# Fitting a nanobody to an acyl carrier protein

A phenylalanine stands out from one helix of this acyl carrier protein from Bacteroidota, offering a large nonpolar ring on an otherwise rather acidic surface. The binder is a nanobody (VHH) of 122 residues that settles around this ring. All structures and binding effects described here are calculated, and none has been measured.

Target sequence: MNEEKLIEIVIEILKNAKKQIPANISMNMDLRNDLGLDSFNLAEMTVRIEDITGIDVFEAGVISTLQDAINRLK

Starting nanobody: QVQLQESGGGLVQAGGSLRLSCAASGNISNIIATGWYRQAPGKEREFVAGIIRSGTTDYADSVKGRFTISRDNAKNTVYLQMNSLKPEDTAVYYCAVRFLLSRRRHKFYDYWGQGTQVTVSS

Computed backbone of the complex, before any changes:
Amino acid sequence: MNEEKLIEIVIEILKNAKKQIPANISMNMDLRNDLGLDSFNLAEMTVRIEDITGIDVFEAGVISTLQDAINRLK
Amino acid sequence: QVQLQESGGGLVQAGGSLRLSCAASGNISNIIATGWYRQAPGKEREFVAGIIRSGTTDYADSVKGRFTISRDNAKNTVYLQMNSLKPEDTAVYYCAVRFLLSRRRHKFYDYWGQGTQVTVSS
């Protein structure tokens, strides 16, 4: 799992939820406040990441940004 | 199939409190998120609060600090404690769950409860 793939996952989730997709997604964007992901979207993100990596990025606690998610995958 | 039973709605004065319950039964093992949405007359359904499998919670800005979502895994029940209610909170409140249909295909399915009316009078 790398940054590019994580951004692809977020875009797919936003498309499926019929939400706006920011023109330039960066790793320091807040999952909720910048990307607009609610709990249902975050649950989907968790499943997609776990399918690839075997890791539930929320298991050790709250994360705020895409960078936080990547840091838990290292 | 999964079944959802909402309860706890009603009429309350502004500043009051209500607790909504959403009990899930049936084939519940693949529920990955549970939450509450609401719909006021003439408005679109909006997200209120949610809780994911890990226990992480999320709230709409309009309810932060007033509403609390919690989960009792022994009863398969999710609660929405609503404090400091305002007339603007008047709506039908729907419990919803996101169900994992296929991990490989990334297929998800949302089940909705029948809704419970919350009316906040001034």
């Amino acid at each position: 799992m790398n940054e590019e793939k994580l951004i692809e996952i977020v875009i797919e989730i936003l498309k499926n939820a019929k939400k706006q997709i920011p023109a330039n997604i960066s790793m320091n964007m807040d999952l909720r406040n910048d990307l607009g992901l609610d709990s249902f979207n975050l649950a989907e993100m968790t499943v997609r990441i776990e399918d690839i990596t075997g890791i539930d990025v929320f298991e050790a606690g709250v994360i705020s940004t895409l960078q936080d998610a990547i840091n838990r995958l290292k | 199939q999964v079944q959802l039973q909402e309860s706890g709605g009603g009429l309350v004065q502004a500043g009051g409190s209500l607790r909504l319950s959403c009990a899930a039964s049936g084939n519940i093992s693949n529920i990955i998120a549970t939450g509450w949405y609401r719909q006021a007359p003439g408005k679109e359904r909006e997200f209120v609060a949610g809780i994911i499998r890990s226990g992480t919670t999320d709230y709409a800005d309009s309810v932060k600090g007033r509403f609390t979502i919690s989960r009792d895994n022994a009863k398969n029940t999710v609660y929405l404690q609503m404090n400091s209610l305002k007339p603007e909170d008047t709506a039908v409140y729907y419990c919803a769950v996101r169900f994992l249909l296929s991990r490989r295909r990334h297929k998800f399915y949302d089940y909705w409860g029948q809704g419970t009316q919350v009316t906040v009078s001034s």

Numbering runs sequentially along each chain and follows no antibody scheme. The phenylalanine is target F40, which the nanobody surrounds with A33 in CDR1, framework Y37, and A96, R98 and D110 in CDR3. CDR2 covers target S39, A43 and F58, while CDR3 continues along the helix to target E44, V47, E50 and D51.

Replacements are always in the nanobody. Each mutant is built on and compared with the reference, the best design up to that point.

## T56V/D58Q

In CDR2, T56 rests against target F58. D58 forms a salt bridge with target R32 and a hydrogen bond to the backbone of target S39. With both replaced, predicted binding is improved, and this mutant becomes the reference.

V56 keeps target F58 and adds V62, a nonpolar patch that suits a methyl in place of a hydroxyl. Q58 gives up the salt bridge but packs against target R32, D38 and L42, hydrogen bonding to S39 and to the backbones of L37 and S39. A neutral amide may sit more comfortably near the acidic target D38, though either replacement could account for the gain.

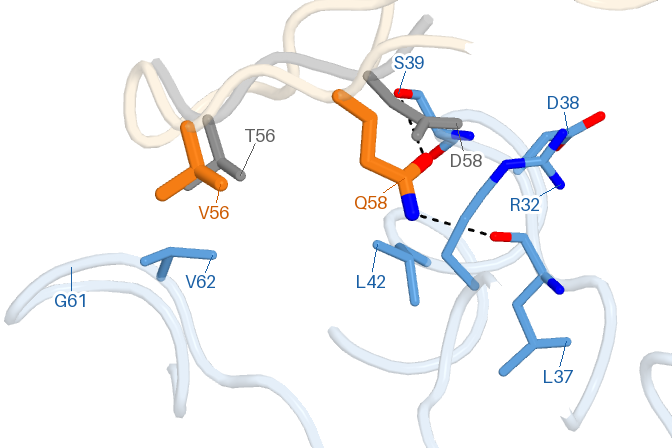
T56V and D58Q, with old side chains in gray, new ones in orange, and target residues including R32, S39 and V62 in blue. Only one of the repeated predictions is pictured each time, with dashes for its possible hydrogen bonds; the description keeps to bonds found in a majority of the models.

## A33V

A33 in CDR1 lies against target F40, and valine adds two methyl groups there. The calculation strongly disfavors the mutant and finds no reliable pose. The branched side chain may be hard to accommodate in this particular background, but there are no contacts to check that against.

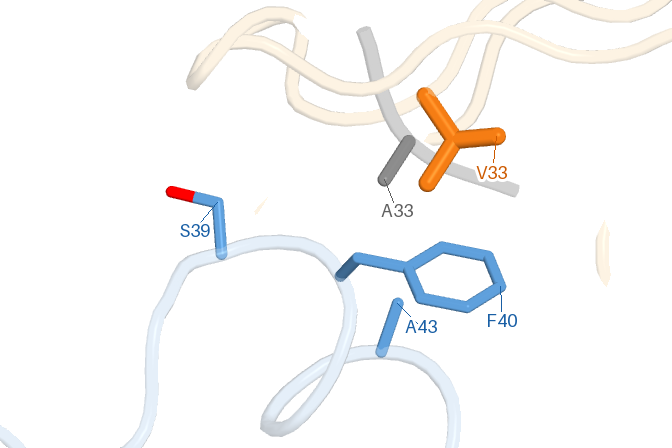
A33V beside target S39, F40 and A43.

## I51K/L100F

I51 in CDR2 only grazes target S39, while L100 in CDR3 packs against target V47. The modelled interaction gets much weaker.

K51 remains marginal, and F100 leaves target V47 to brush D51, although nanobody I32 picks up V47. The ring may fit poorly, or the lysine may disturb the base of CDR2, where isoleucine usually points into the nanobody's core.

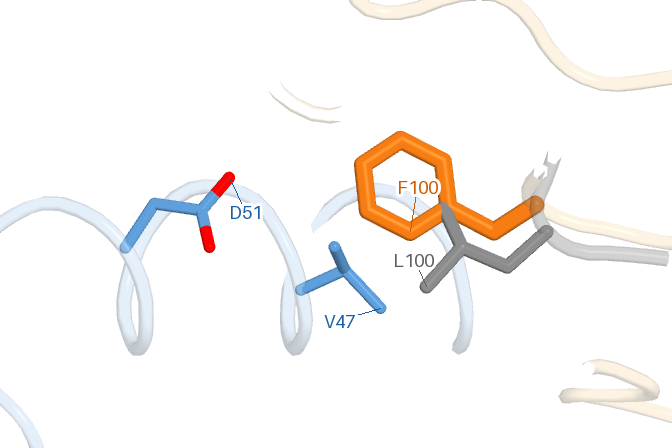
L100F near target V47 and D51.

## I32A/S54D

I32 in CDR1 touches target A43, and S54 in CDR2 touches target F58. Together the replacements are predicted to destabilize the complex severely, and no dependable pose emerges. Alanine removes nonpolar surface, while aspartate brings negative charge toward target D56 and E59. Either could plausibly be costly.

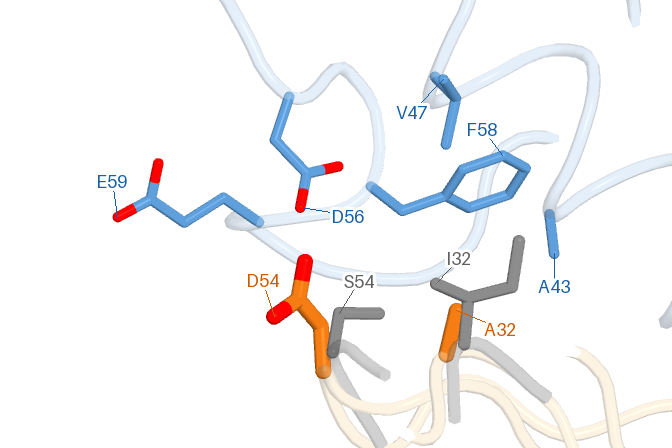
S54D and I32A, laid onto the reference pose, with target A43, V47, D56, F58 and E59.

## R103N/F108W

In CDR3, R103 forms a salt bridge with target E50 and leans on D51, while F108 covers target E44 and V47. Predicted binding is greatly reduced.

N103, shorter and uncharged, makes only glancing contact with target V47 and D51. W108 retains target E44 but loses V47. The mutant thus gives up both a charge pair and a nonpolar contact, and their costs cannot be separated.

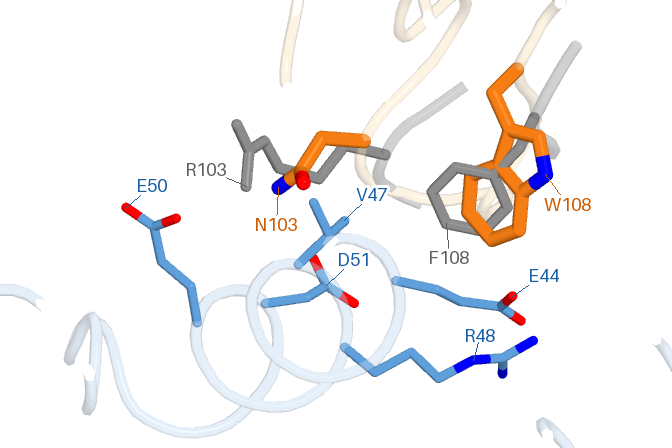
F108W and R103N along target E44, V47, E50 and D51.

## G50P/H106F/D110E

G50 in CDR2 lies at the edge of target S39. In CDR3, H106 hydrogen bonds to target R48 and D51, and D110 touches target F40. This combination is heavily disfavored by the calculation.

The nanobody adopts a different pose, with P50 on target F40, F106 on target M1, K5 and I52, and E110 without a stable partner. Phenylalanine cannot make histidine's hydrogen bonds, and proline constrains the backbone, so either might dislodge the original arrangement.

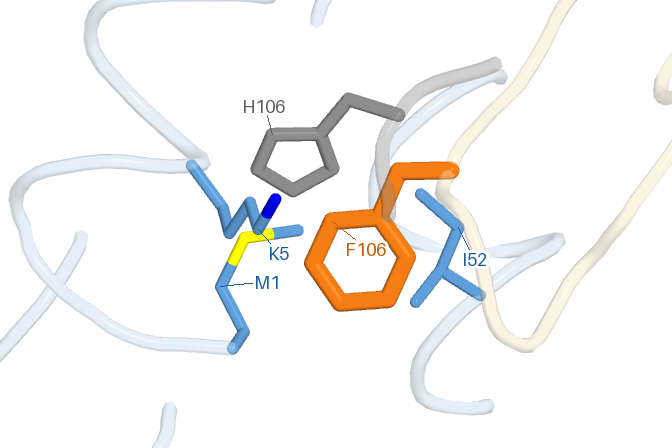
H106F near target M1, K5 and I52, with the old binder laid onto the new pose.

## I52L

I52 in CDR2 packs against target S39, A43 and F58. Changing it to its isomer leucine is predicted to stabilize the complex, and L52 is carried forward in the new reference.

Leucine keeps all three partners and also reaches target L42. Size and nonpolar character are the same, so shape is the likely explanation: branching one carbon farther from the backbone seems to fit this hollow better.

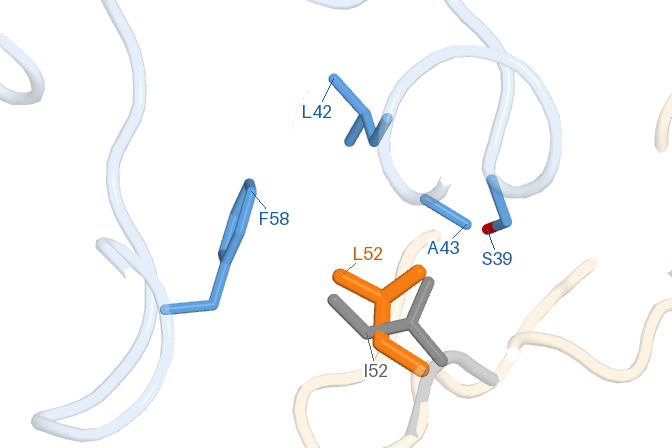
I52L among target S39, L42, A43 and F58.

## A33V/Q58G

A33 contacts target F40, while Q58 packs against target R32 and D38 and hydrogen bonds to L37 and S39. Predicted binding drops sharply, with no trustworthy pose. Glycine removes the amide's hydrogen bonds, but A33V alone gave a similar result earlier, so the loss cannot be assigned to G58.

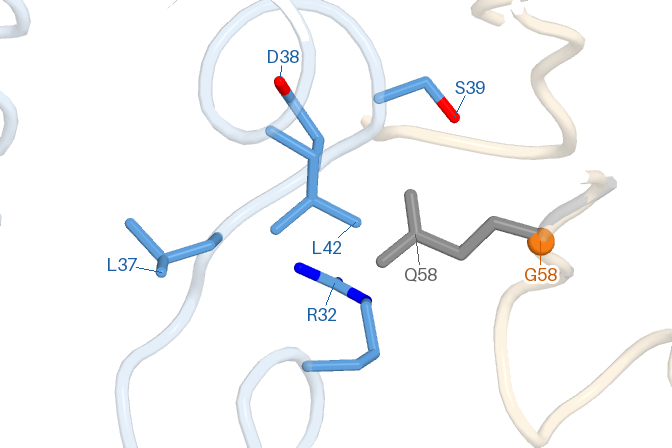
Q58G, laid onto the reference pose, with target R32, L37, D38 and S39.

## I32L/L52V

I32 rests on target A43, and L52 spans target S39, L42, A43 and F58. The modelled interaction becomes far weaker.

L32 keeps target A43 and adds V47, but V52 retains only target S39. CDR3 also adjusts: L100 leaves target V47, while R103 gains it and a salt bridge to target D51. Valine is probably too short for the hollow, although I32L may contribute to the loss.

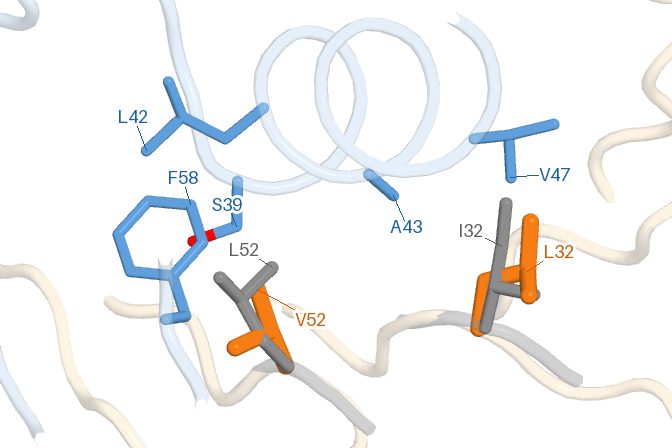
L52V and I32L with target S39, L42, A43, V47 and F58.

## I32L/G35L/A96V

I32 touches target A43. Near target F40, G35 in CDR1 makes slight contact and A96 packs directly against the ring. The calculation disfavors this mutant by a wide margin.

The pose changes: L32 moves to target E44 and V47, L35 scarcely meets F40, and V96 has no consistent contact. Enlarging two small residues may fill the space the ring needs.

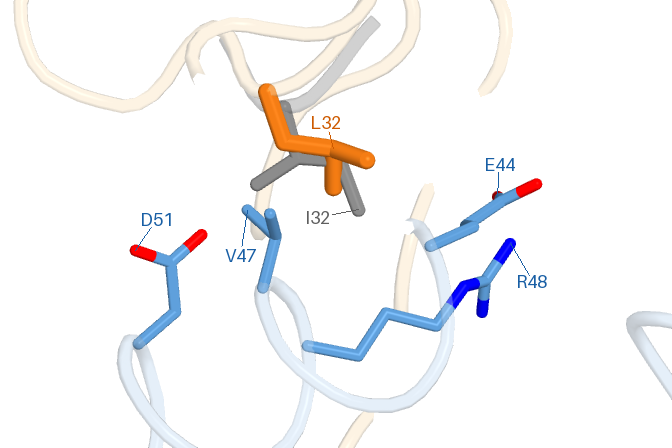
I32L near target E44 and V47, with the old binder laid onto the new pose.

## G50L/V97S/L100I

G50 skims target S39. In CDR3, V97 skims target F40 and L100 packs against target V47. The trio is predicted to be strongly destabilizing and yields no credible pose. Leucine might crowd target S39, or serine might weaken the support at the base of CDR3, but neither idea is tested separately.

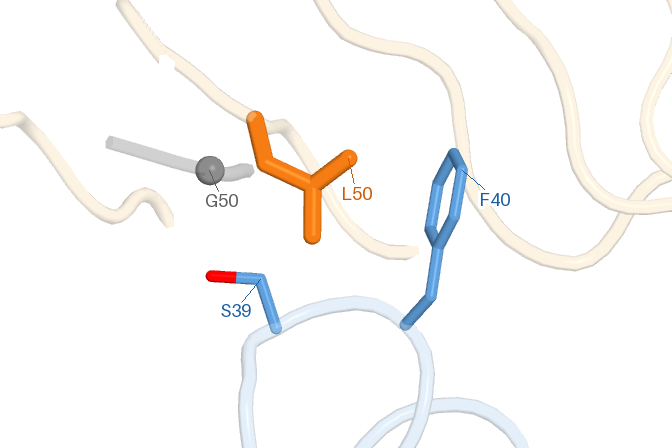
G50L beside target S39 and F40.

## A33V with L52 in place

A33 still sits against target F40, and valine is now tried alone in the reference containing L52. Predicted binding is greatly reduced, again without a reliable pose. Evidently I52L is not enough to make the calculation accept V33.

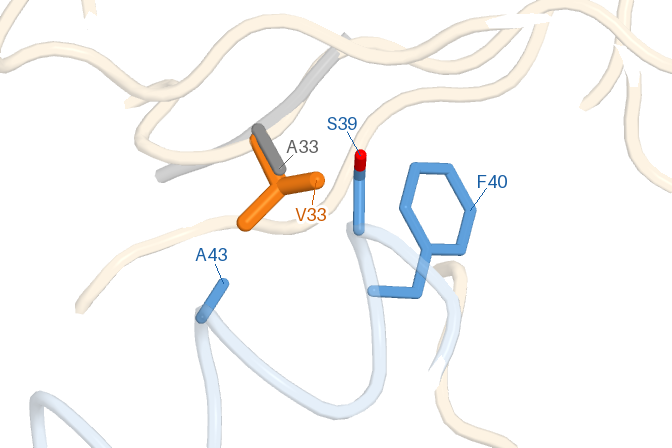
A33V, laid onto the reference pose, with target S39, F40 and A43.

## Q58D/H106Y/F108Y

Q58 hydrogen bonds to target L37 and S39, H106 does so to target R48 and D51, and F108 covers target E44 and V47. The modelled interaction weakens substantially.

D58 restores the salt bridge to target R32 but loses the glutamine's hydrogen bonds. Y106 packs against target V47, R48 and D51, keeping a hydrogen bond only to D51, and Y108 loses V47. Nanobody Y37 and F47 also let go of target D38. The recovered charge pair apparently cannot offset these scattered losses.

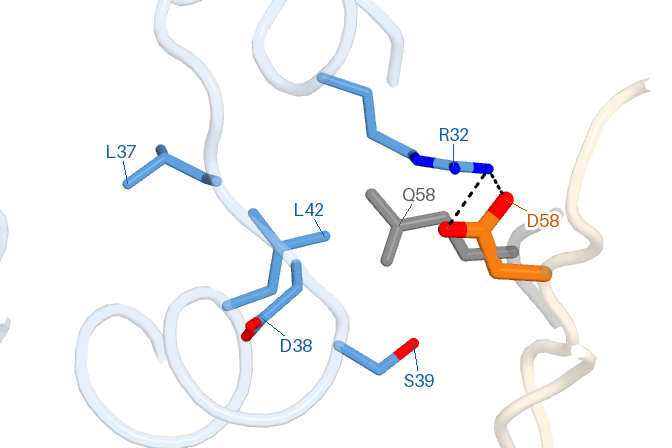
Q58D with target R32, L37, D38 and S39.

## A33V/Q58G/Y109K

A33 touches target F40, Q58 engages target R32 and the stretch from L37 to S39, and Y109 in CDR3 has no lasting target contact. This mutant is favored by the calculation, and all three replacements enter the reference.

V33 packs against target S39, F40 and A43. Nanobody F47 gains target F40, and I32 regains target V47. In exchange, G58 hardly touches the target, Y37 loses its hydrogen bond to target D38, and L52 loses target S39 and L42.

The only difference from A33V/Q58G is Y109K, so that replacement turns the result around in this background. Yet K109 makes no stable target contact either, and the contacts do not explain its effect. It might alter the shape of CDR3 or add a long-range attraction to the acidic target.

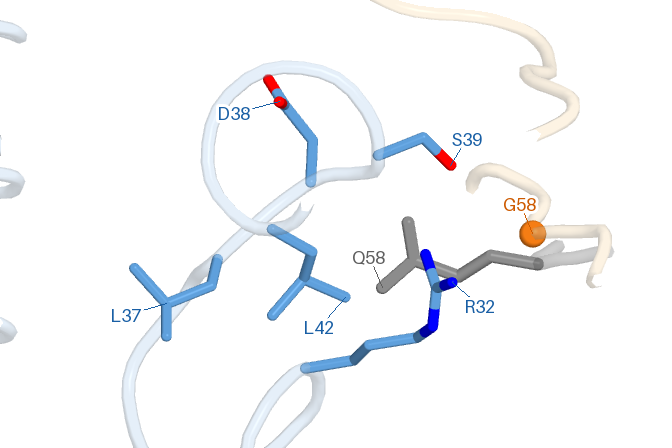
Q58G with target R32, D38 and S39.

## G35R

G35 lies just within reach of target F40. Arginine here is predicted to destabilize the complex greatly, and no convincing pose is found. A long, charged side chain probably cannot fit where the ring sits, however acidic the target is overall.

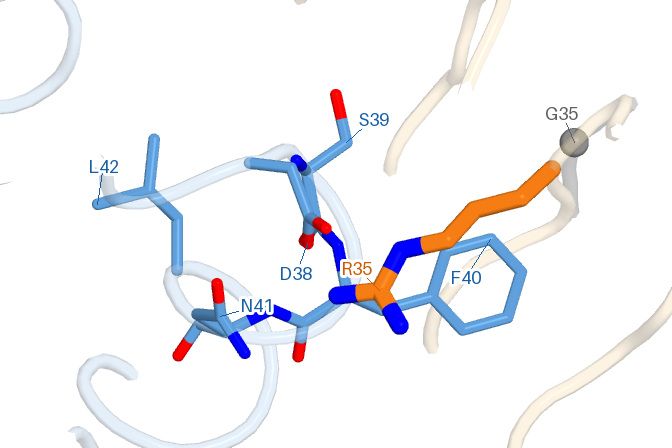
G35R, laid onto the reference pose, near target D38, S39 and F40.

## S54G/L100F

S54 packs against target F58, while L100 now only brushes target V47. Predicted binding is reduced by a large amount.

G54 loses steady contact, whereas F100 does pack against target V47. Removing serine may loosen CDR2, but L100F also appeared in an earlier disfavored mutant, so the ring may be a burden despite its contact.

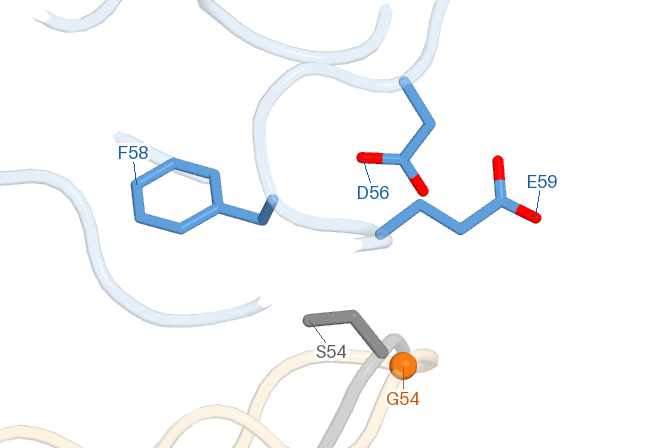
S54G near target D56, F58 and E59.

## G50S/R53L

G50 makes minimal contact with target S39, and R53 in CDR2 forms salt bridges with target E50 and D56. The calculation strongly disfavors the pair.

S50 gains a hydrogen bond to target S39, but L53 finds no stable partner. Nanobody V33 and F47 lose target S39, and F47 also loses target D38. Removing the salt bridges is a likely cost, and even serine may crowd position 50.

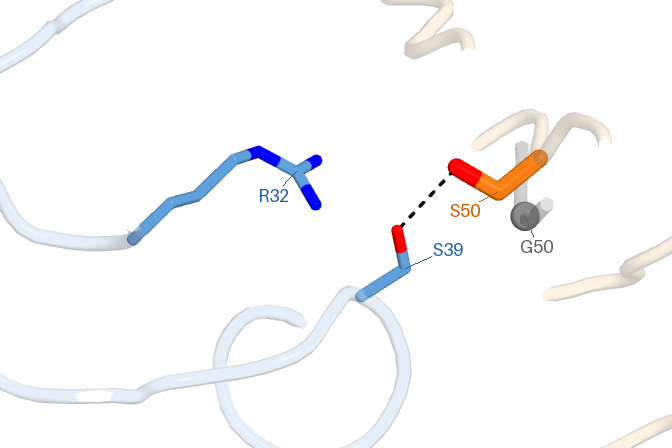
G50S beside target R32 and S39.

## What this target wants from a binder

The best design comes from the A33V/Q58G/Y109K mutant and differs from the start by A33V/I52L/T56V/D58G/Y109K. Its predicted binding is greatly improved over the starting nanobody, and its interface is modelled with confidence.

Final nanobody: QVQLQESGGGLVQAGGSLRLSCAASGNISNIIVTGWYRQAPGKEREFVAGILRSGVTGYADSVKGRFTISRDNAKNTVYLQMNSLKPEDTAVYYCAVRFLLSRRRHKFKDYWGQGTQVTVSS

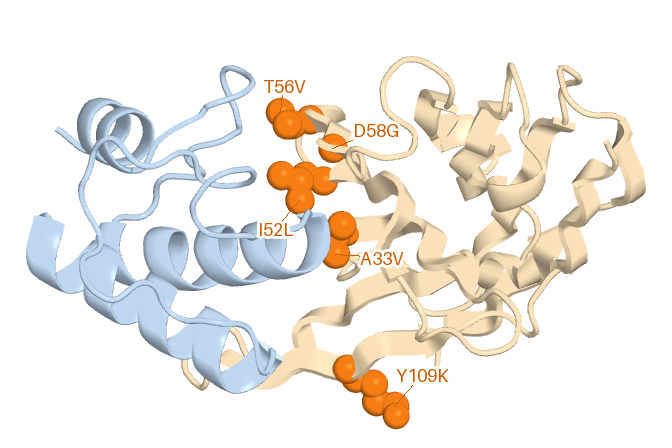
The final complex, with the target in pale blue, the binder in pale orange, and side chains that differ from the start as orange spheres.

The predictions favor a pocket for target F40 lined by nanobody V33, Y37, F47, A96 and R98, with glycine at 35 apparently leaving room. Valine at 33 depends on its background and is favored only alongside G58 and K109.

Around that pocket, the favored side chains are nonpolar and of the right shape: leucine at 52 for target A43 and F58, valine at 56 for target F58, G61 and V62, and I32 and F108 for target V47. Nanobody S54 also rests on target F58. At the acidic rim, the best design retains R53 against target E50 and D56, R103 against target E50, and H106 hydrogen bonding to target R48 and D51. The salt bridge from position 58 to target R32 is dispensable.

The predictions argue against bulk at 35 or 50, a shorter residue at 52, acid at 54, larger rings at 100, 106 or 108, and loss of the rim arginines. Apart from G35R, these warnings come from combined replacements, so each remains tentative.